The target is methylated-DNA--protein-cysteine methyltransferase from Alteromonadales.

Target sequence: MNKNEKIQYIARLIPSGKVATYGQVADLAGFPNGARMVGRALAAAPEGSQIPWHRIINSQGKISLPKDSNAYREQMERLRSEGVIITNGKIKMSEYCWHPDSATLILSIPF

Starting nanobody, numbered sequentially along the chain: DVQLQASGGGSVQAGGSLRLSCVASQNVSNFLKTGWYRQVPGSQRERVALIMGTIIYYAGSVEGRFTISRDNAKNSIYLQMNNLKPEDSAVYYCRAADRYSYWGQGTQVTVSS

Predicted structure:
Amino acid sequence: MNKNEKIQYIARLIPSGKVATYGQVADLAGFPNGARMVGRALAAAPEGSQIPWHRIINSQGKISLPKDSNAYREQMERLRSEGVIITNGKIKMSEYCWHPDSATLILSIPF
Amino acid sequence: DVQLQASGGGSVQAGGSLRLSCVASQNVSNFLKTGWYRQVPGSQRERVALIMGTIIYYAGSVEGRFTISRDNAKNSIYLQMNNLKPEDSAVYYCRAADRYSYWGQGTQVTVSS
Repeated sequence: MNKNEKIQYIARLIPSGKVATYGQVADLAGFPNGARMVGRALAAAPEGSQIPWHRIINSQGKISLPKDSNAYREQMERLRSEGVIITNGKIKMSEYCWHPDSATLILSIPF
Repeated sequence: DVQLQASGGGSVQAGGSLRLSCVASQNVSNFLKTGWYRQVPGSQRERVALIMGTIIYYAGSVEGRFTISRDNAKNSIYLQMNNLKPEDSAVYYCRAADRYSYWGQGTQVTVSS
């Protein structure tokens, strides 16, 4: 797997109704301090790949996209459809942040 | 083609230590999971320690005694084995995996009481 494929694979593991930070996805993919790589890897995803990019937010619990963009609105809609409460562009991370058990996560991958 | 070379096995007394090394023919960061397994004759290979990104798994029987690490600059994975017990005697295999699984040849560890 190249770095984009590793990041994209980790992103697919985020459950519906949960969110992860860019830094958390980078860490799990093996790129400490690689939060910027995550944005590029999501943008490089093949069209129709169904990667749950909307579940990835910044460390402040906010959507990083410009508030006047179509992508911001789409991310908001997808998260809300999954039961995530968003107030003034902010998500309560204590409730919605993904916190997988490390052993369970590693062992759940079929290879 | 990916090749893994494991080394560092040997014979030690109970309570002793060994450090296993595994050198990959390509960058170990190319793999999603890397780690160590062991096998006793007549049994299945069992997981010992695994790395995925920043998270690590240890088998309950080795937790607190073994430490897995990775050095990307040397394309290497290590297993520091402390406080060895006779039941740790096995052939130890390194593994690197993405969509495919690649195995080292193995290195024998023998722990005498």

All structures and effects on binding here are computed predictions, not measurements.

The first trial is L50F, in the binder's CDR2 loop, where leucine rests against the target's I106. What does an aromatic ring do here?

Prediction: The replacement is expected to hurt badly, and the nanobody can no longer be placed reliably on the target. The ring is probably too large for the space beside I106. The starting sequence remains the working design.

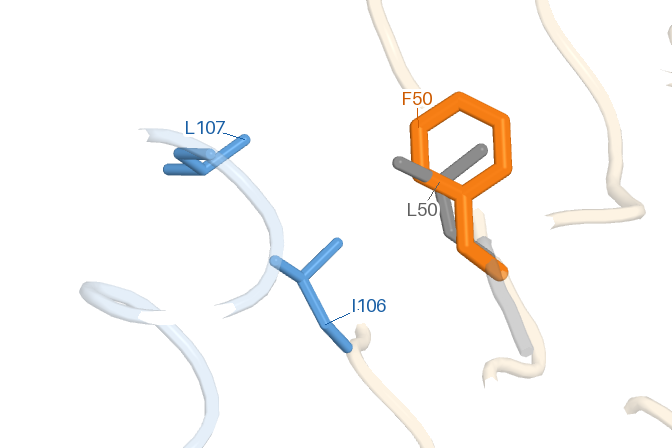
L50F beside target I106 and L107, with the old side chain in gray, the new one in orange and target residues in blue. In every panel, a dashed line is a polar contact in that particular model; some don't hold up in repeat predictions, and the text doesn't count them.

G53, also in CDR2, only grazes the target's D27, L28, A29 and G30. What happens with G53L?

Prediction: Modelled binding is sharply reduced, and no dependable complex forms. Glycine may let the loop approach so closely that there is no room for leucine. G53 stays.

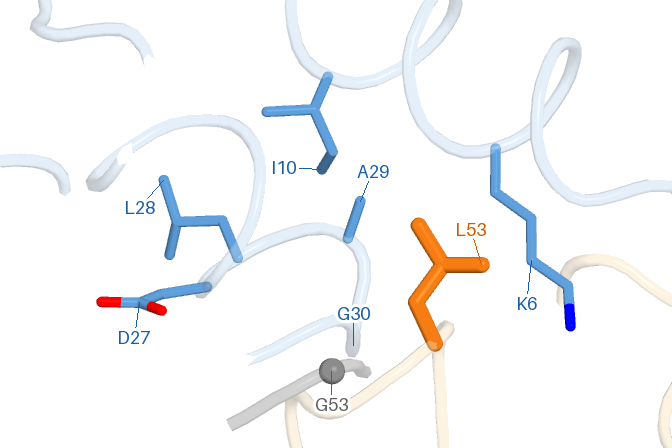
G53L with target K6, I10 and D27 through G30.

In the binder's CDR3, A97 lies against the target's F111. How does the much larger side chain of A97W fare?

Prediction: Computed binding is essentially unchanged, so the working design keeps alanine. Tryptophan touches target Y9, I109, P110 and F111 and hydrogen-bonds to the P110 backbone. However, F111 loses its contact with binder L32 and its backbone hydrogen bond with binder K33. The gains and losses may cancel.

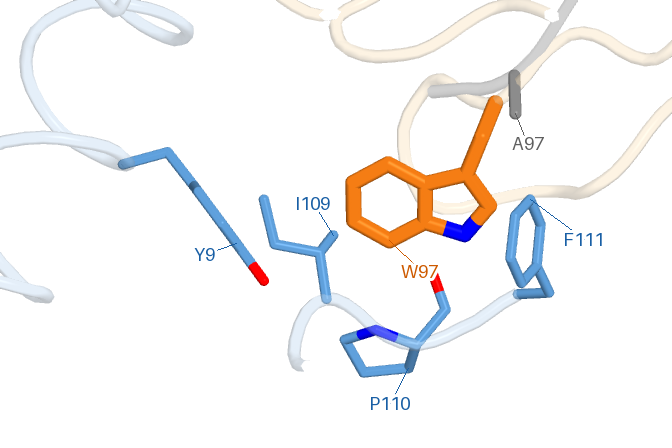
A97W with target Y9, I109, P110 and F111.

K33, in the binder's CDR1, hydrogen-bonds to the backbone of target I106, I109 and F111 and leans on I109. What follows from K33W?

Prediction: Expected binding is greatly reduced, with no trustworthy arrangement of the two proteins. Lysine's amino group can donate hydrogen bonds to several backbone carbonyls at once, which a rigid indole probably cannot imitate. K33 is retained.

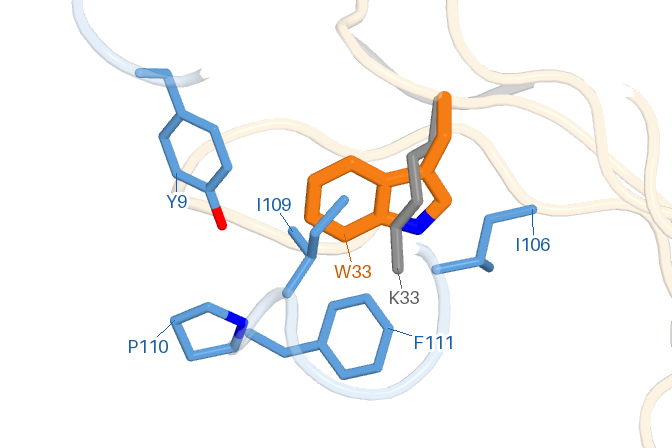
K33W with target Y9, I106, I109, P110 and F111.

Binder G53 skims the target stretch from the acidic D27 to G30. What does a positive charge, G53K, bring?

Prediction: It is expected to hurt severely and is set aside. The nanobody's position becomes uncertain. Lysine could in principle pair with aspartate, but a lack of room would explain this result and the leucine one alike.

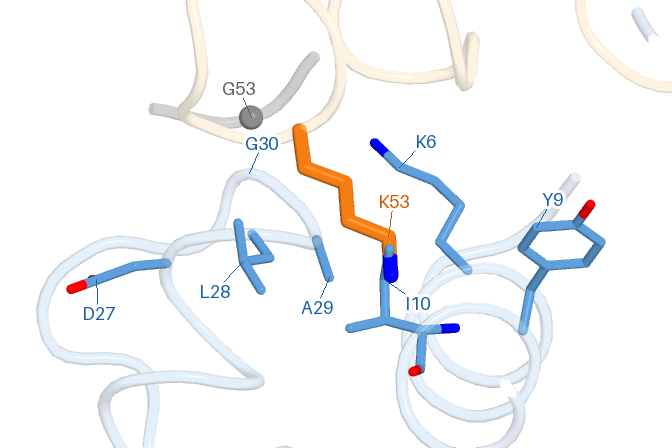
G53K laid onto the earlier design's pose, with target K6, Y9, I10 and D27 through G30.

L50I keeps the size of the binder side chain that meets target I106 but moves its branch point. How does that play out?

Prediction: Modelled binding is improved, and L50I enters the working design. Isoleucine still meets I106, which now also touches binder K33 and Y57. K33 gains contact with target F111, while binder M52 loses target I10. Branching nearer the backbone may let the neighbours settle more snugly.

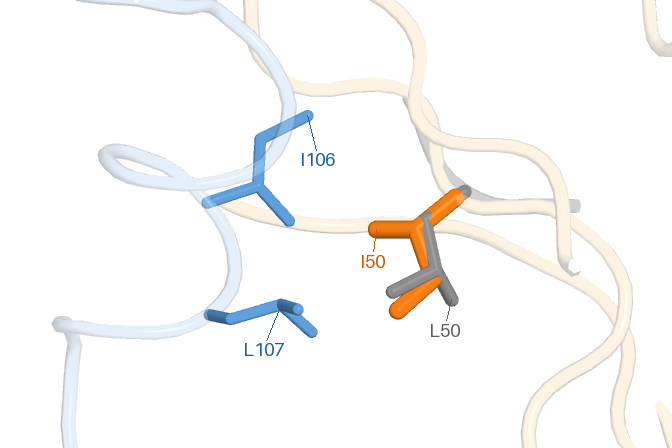
L50I beside target I106 and L107.

In this working design, L32 of CDR1 contacts the target's aromatic Y9 and F111. What is the effect of L32W?

Prediction: Computed binding is reduced by a wide margin, and no credible complex emerges. Aromatic rings often associate well, but tryptophan probably needs more space than these neighbours leave. Leucine stays.

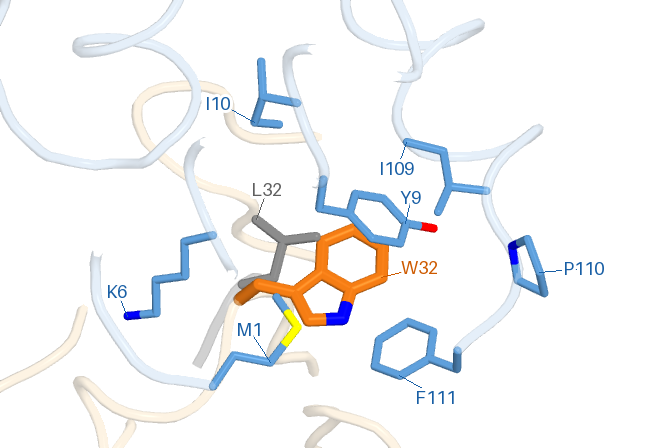
L32W among target residues including K6, Y9, I109 and F111.

R95, in the binder's CDR3, just brushes target F111. What comes of shortening it with R95N?

Prediction: The replacement is expected to hurt and is not kept. Asparagine makes no lasting contact with the target. Although binder A97 moves against F111, binder K33 loses its hydrogen bonds to the backbone of target I106 and I109. Arginine may therefore support the interface indirectly.

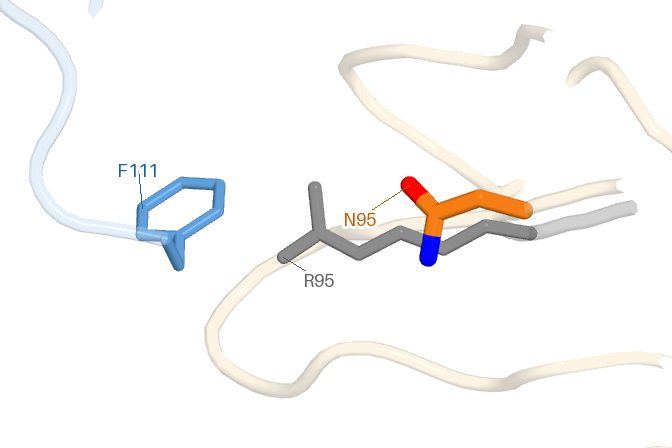
R95N near target F111.

Binder A97 makes only glancing contact with target F111 in the working design. What if A97G removes its methyl group?

Prediction: Expected binding is strongly reduced, so alanine remains. Glycine still grazes F111, but F111 gains contacts with binder Y37, I50 and R95 while losing L32 and its hydrogen bond with K33. These shifts do not readily explain so large a loss, though a floppier CDR3 might.

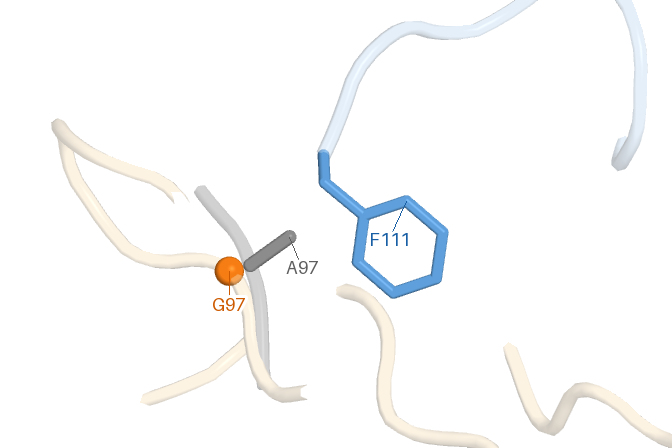
A97G near target F111.

The binder's I50 sits against target I106. How does the longer, unbranched side chain of I50M compare?

Prediction: Modelled binding is far weaker, and the complex is poorly defined. Taken with the phenylalanine result, this suggests that the site needs a compact, branched shape as well as hydrophobicity. Isoleucine is kept.

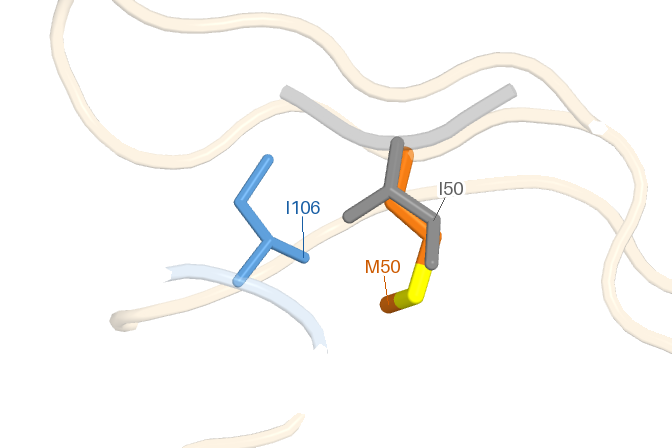
I50M beside target I106.

Binder K33 now both touches target I106, I109 and F111 and hydrogen-bonds to their backbone. All are hydrophobic residues, so what does K33L do?

Prediction: It is expected to hurt greatly, leaving no reliable placement for the nanobody. Leucine cannot donate side-chain hydrogen bonds and probably leaves the target's carbonyls without a partner. Lysine stays.

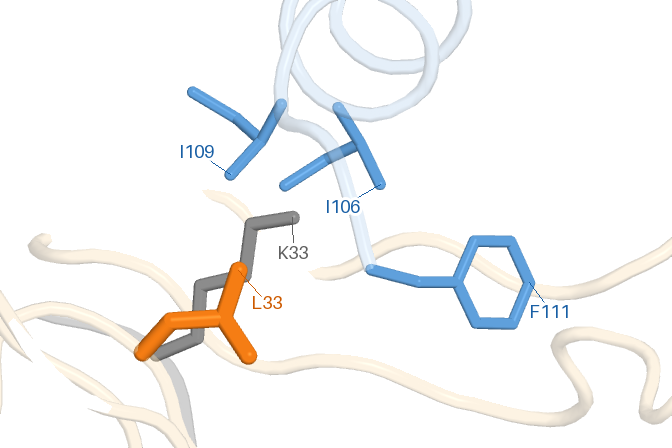
K33L with target I106, I109 and F111.

M52, in CDR2, nestles against the target's L105, I106 and I109. What is the result of M52I?

Prediction: Computed binding is heavily reduced, and no convincing complex is found. The shorter, branched isoleucine may be unable to thread between these residues as methionine does. The working design keeps M52.

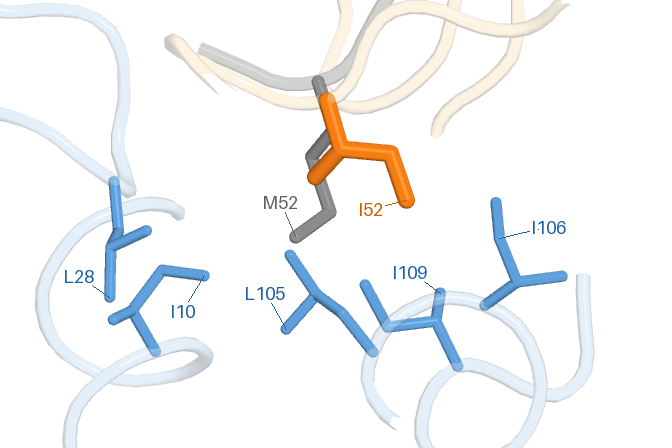
M52I with target I10, L28, L105, I106 and I109.

K33M puts a flexible, uncharged side chain where the binder's lysine meets target I106, I109 and F111 and bonds to their backbone. How does this near match in shape perform?

Prediction: Expected binding is drastically reduced, the nanobody has no settled position, and the replacement is dropped. Tryptophan, leucine and methionine all lack the charged amino tip, which points to it as the feature that matters.

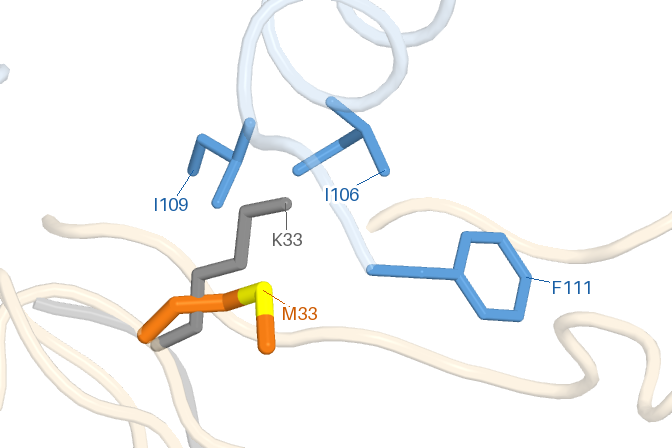
K33M with target I106, I109 and F111.

Binder G53 lightly touches target D27, L28 and G30 in the working design. What about the flat ring of G53Y?

Prediction: This is expected to hurt a great deal, and it yields no dependable structure for the pair. Aliphatic, charged and aromatic replacements have fared alike, suggesting a need for glycine's small size or backbone freedom. Glycine remains.

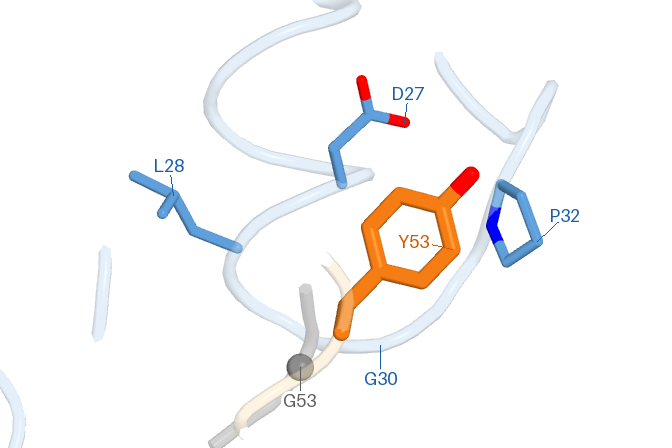
G53Y with target D27, L28, G30 and P32.

L32Y places a phenol ring where the binder's leucine meets target Y9 and F111. Which way does this trial go?

Prediction: Modelled binding is much reduced, with the nanobody's placement unresolved. As with tryptophan, a broad, rigid ring probably fits poorly where leucine sits. L32 is retained.

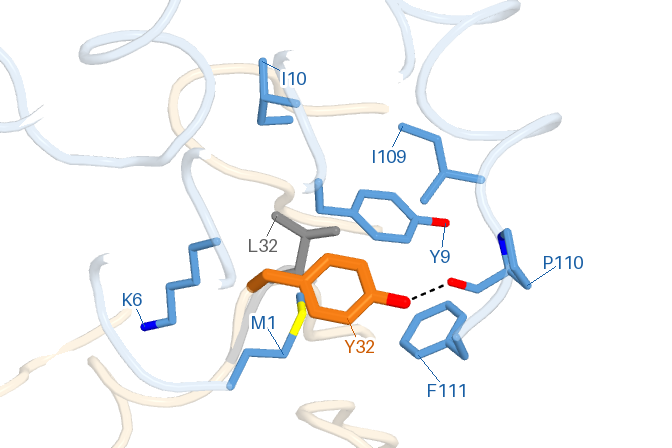
L32Y among target residues including K6, Y9, I109 and F111.

T54 of CDR2 rests on target D27, and their backbones share a hydrogen bond. What happens when T54S takes away a methyl group?

Prediction: The replacement is expected to help and joins the working design. Serine keeps the same contact and backbone hydrogen bond, so the contacts do not explain the gain. Perhaps a smaller residue eases the loop's close approach.

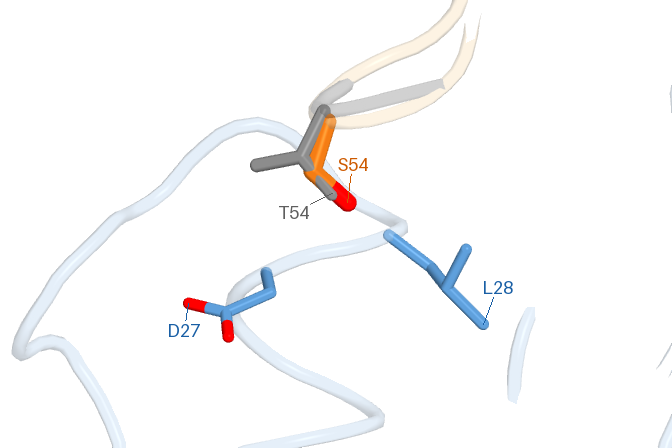
T54S beside target D27 and L28.

Binder A97 still only brushes target F111. What does A97L make of that position?

Prediction: Computed binding is improved, and A97L is carried forward. Leucine presses against F111, as does binder Y37, while binder N30 and F31 gain backbone hydrogen bonds to target M1 and K6, respectively. Binder L32 loses F111, and K33 gives up its hydrogen bond to F111 and its packing against target I106. Leucine may fill a gap that glycine and alanine leave open, without the bulk that could offset tryptophan's gains.

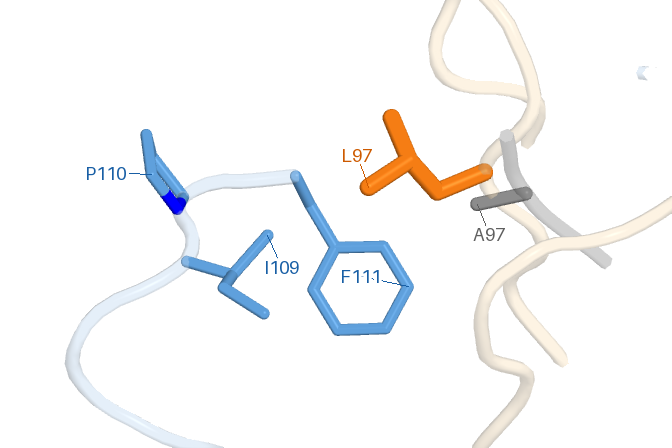
A97L with target I109, P110 and F111.

Next door in CDR3, A96 also makes slight contact with target F111. How does A96L turn out?

Prediction: It is expected to hurt substantially and is not adopted. This leucine finds no stable target contact. Binder K33 regains its hydrogen bond to F111, and binder L32 and M52 pick up target I109 and I106, respectively. Yet binder Y37 and I50 lose F111, and F31 loses its bond to target K6. The added bulk may displace the loop.

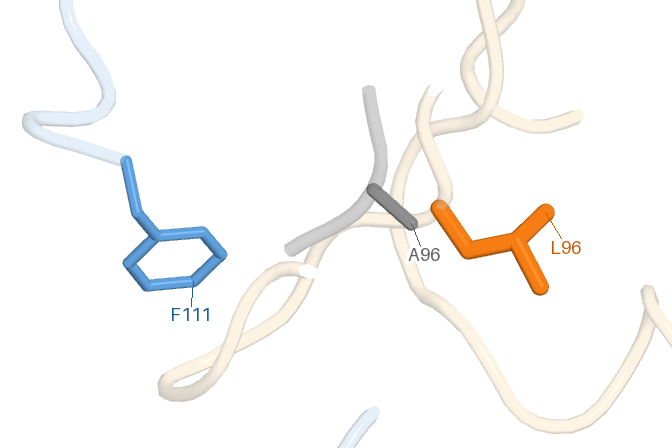
A96L near target F111.

The best design overall carries L50I, T54S and A97L. Its predicted binding is greatly improved over the start, and its interface is modelled with confidence.

Final sequence: DVQLQASGGGSVQAGGSLRLSCVASQNVSNFLKTGWYRQVPGSQRERVAIIMGSIIYYAGSVEGRFTISRDNAKNSIYLQMNNLKPEDSAVYYCRALDRYSYWGQGTQVTVSS

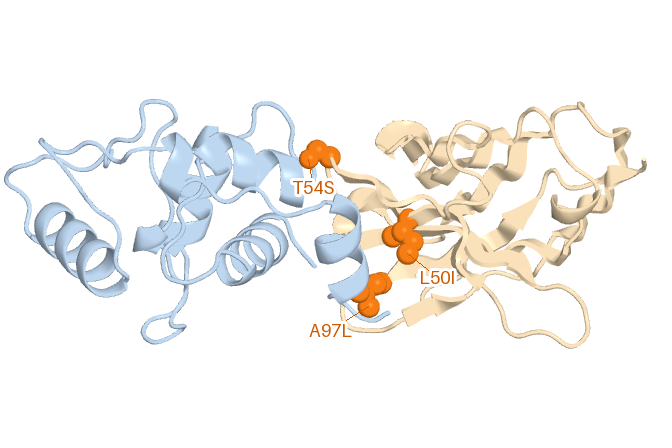
The whole final complex, with the target in pale blue, the binder in pale orange and the side chains from L50I, T54S and A97L as orange spheres.

What, then, does this target want from a binder? The predictions favor closely fitted hydrophobic side chains over the target's L105, I106, L107, I109 and F111. On the binder, that means a compact, branched isoleucine at 50, a flexible methionine at 52 and a medium-sized leucine at 97, with L32 against target Y9. Binder Y37, R47, I55, Y57 and S101 also cover this surface, though no trial tests them.

The predictions also favor polar contacts with the target's backbone. Binder position 33 calls for lysine, whose tip reaches the backbone of target I106 and I109. Beside target D27, the small binder residues G53 and S54 are preferred, and R95 and A96 are worth keeping in CDR3.

The replacements to avoid, by these predictions, are aromatic rings at binder positions 32 and 50, methionine at 50, isoleucine at 52, hydrophobic substitutes for K33, bulk at 53 or 96, asparagine at 95 and glycine at 97. A light contact does not always mean spare room, and added contacts do not always improve predicted binding.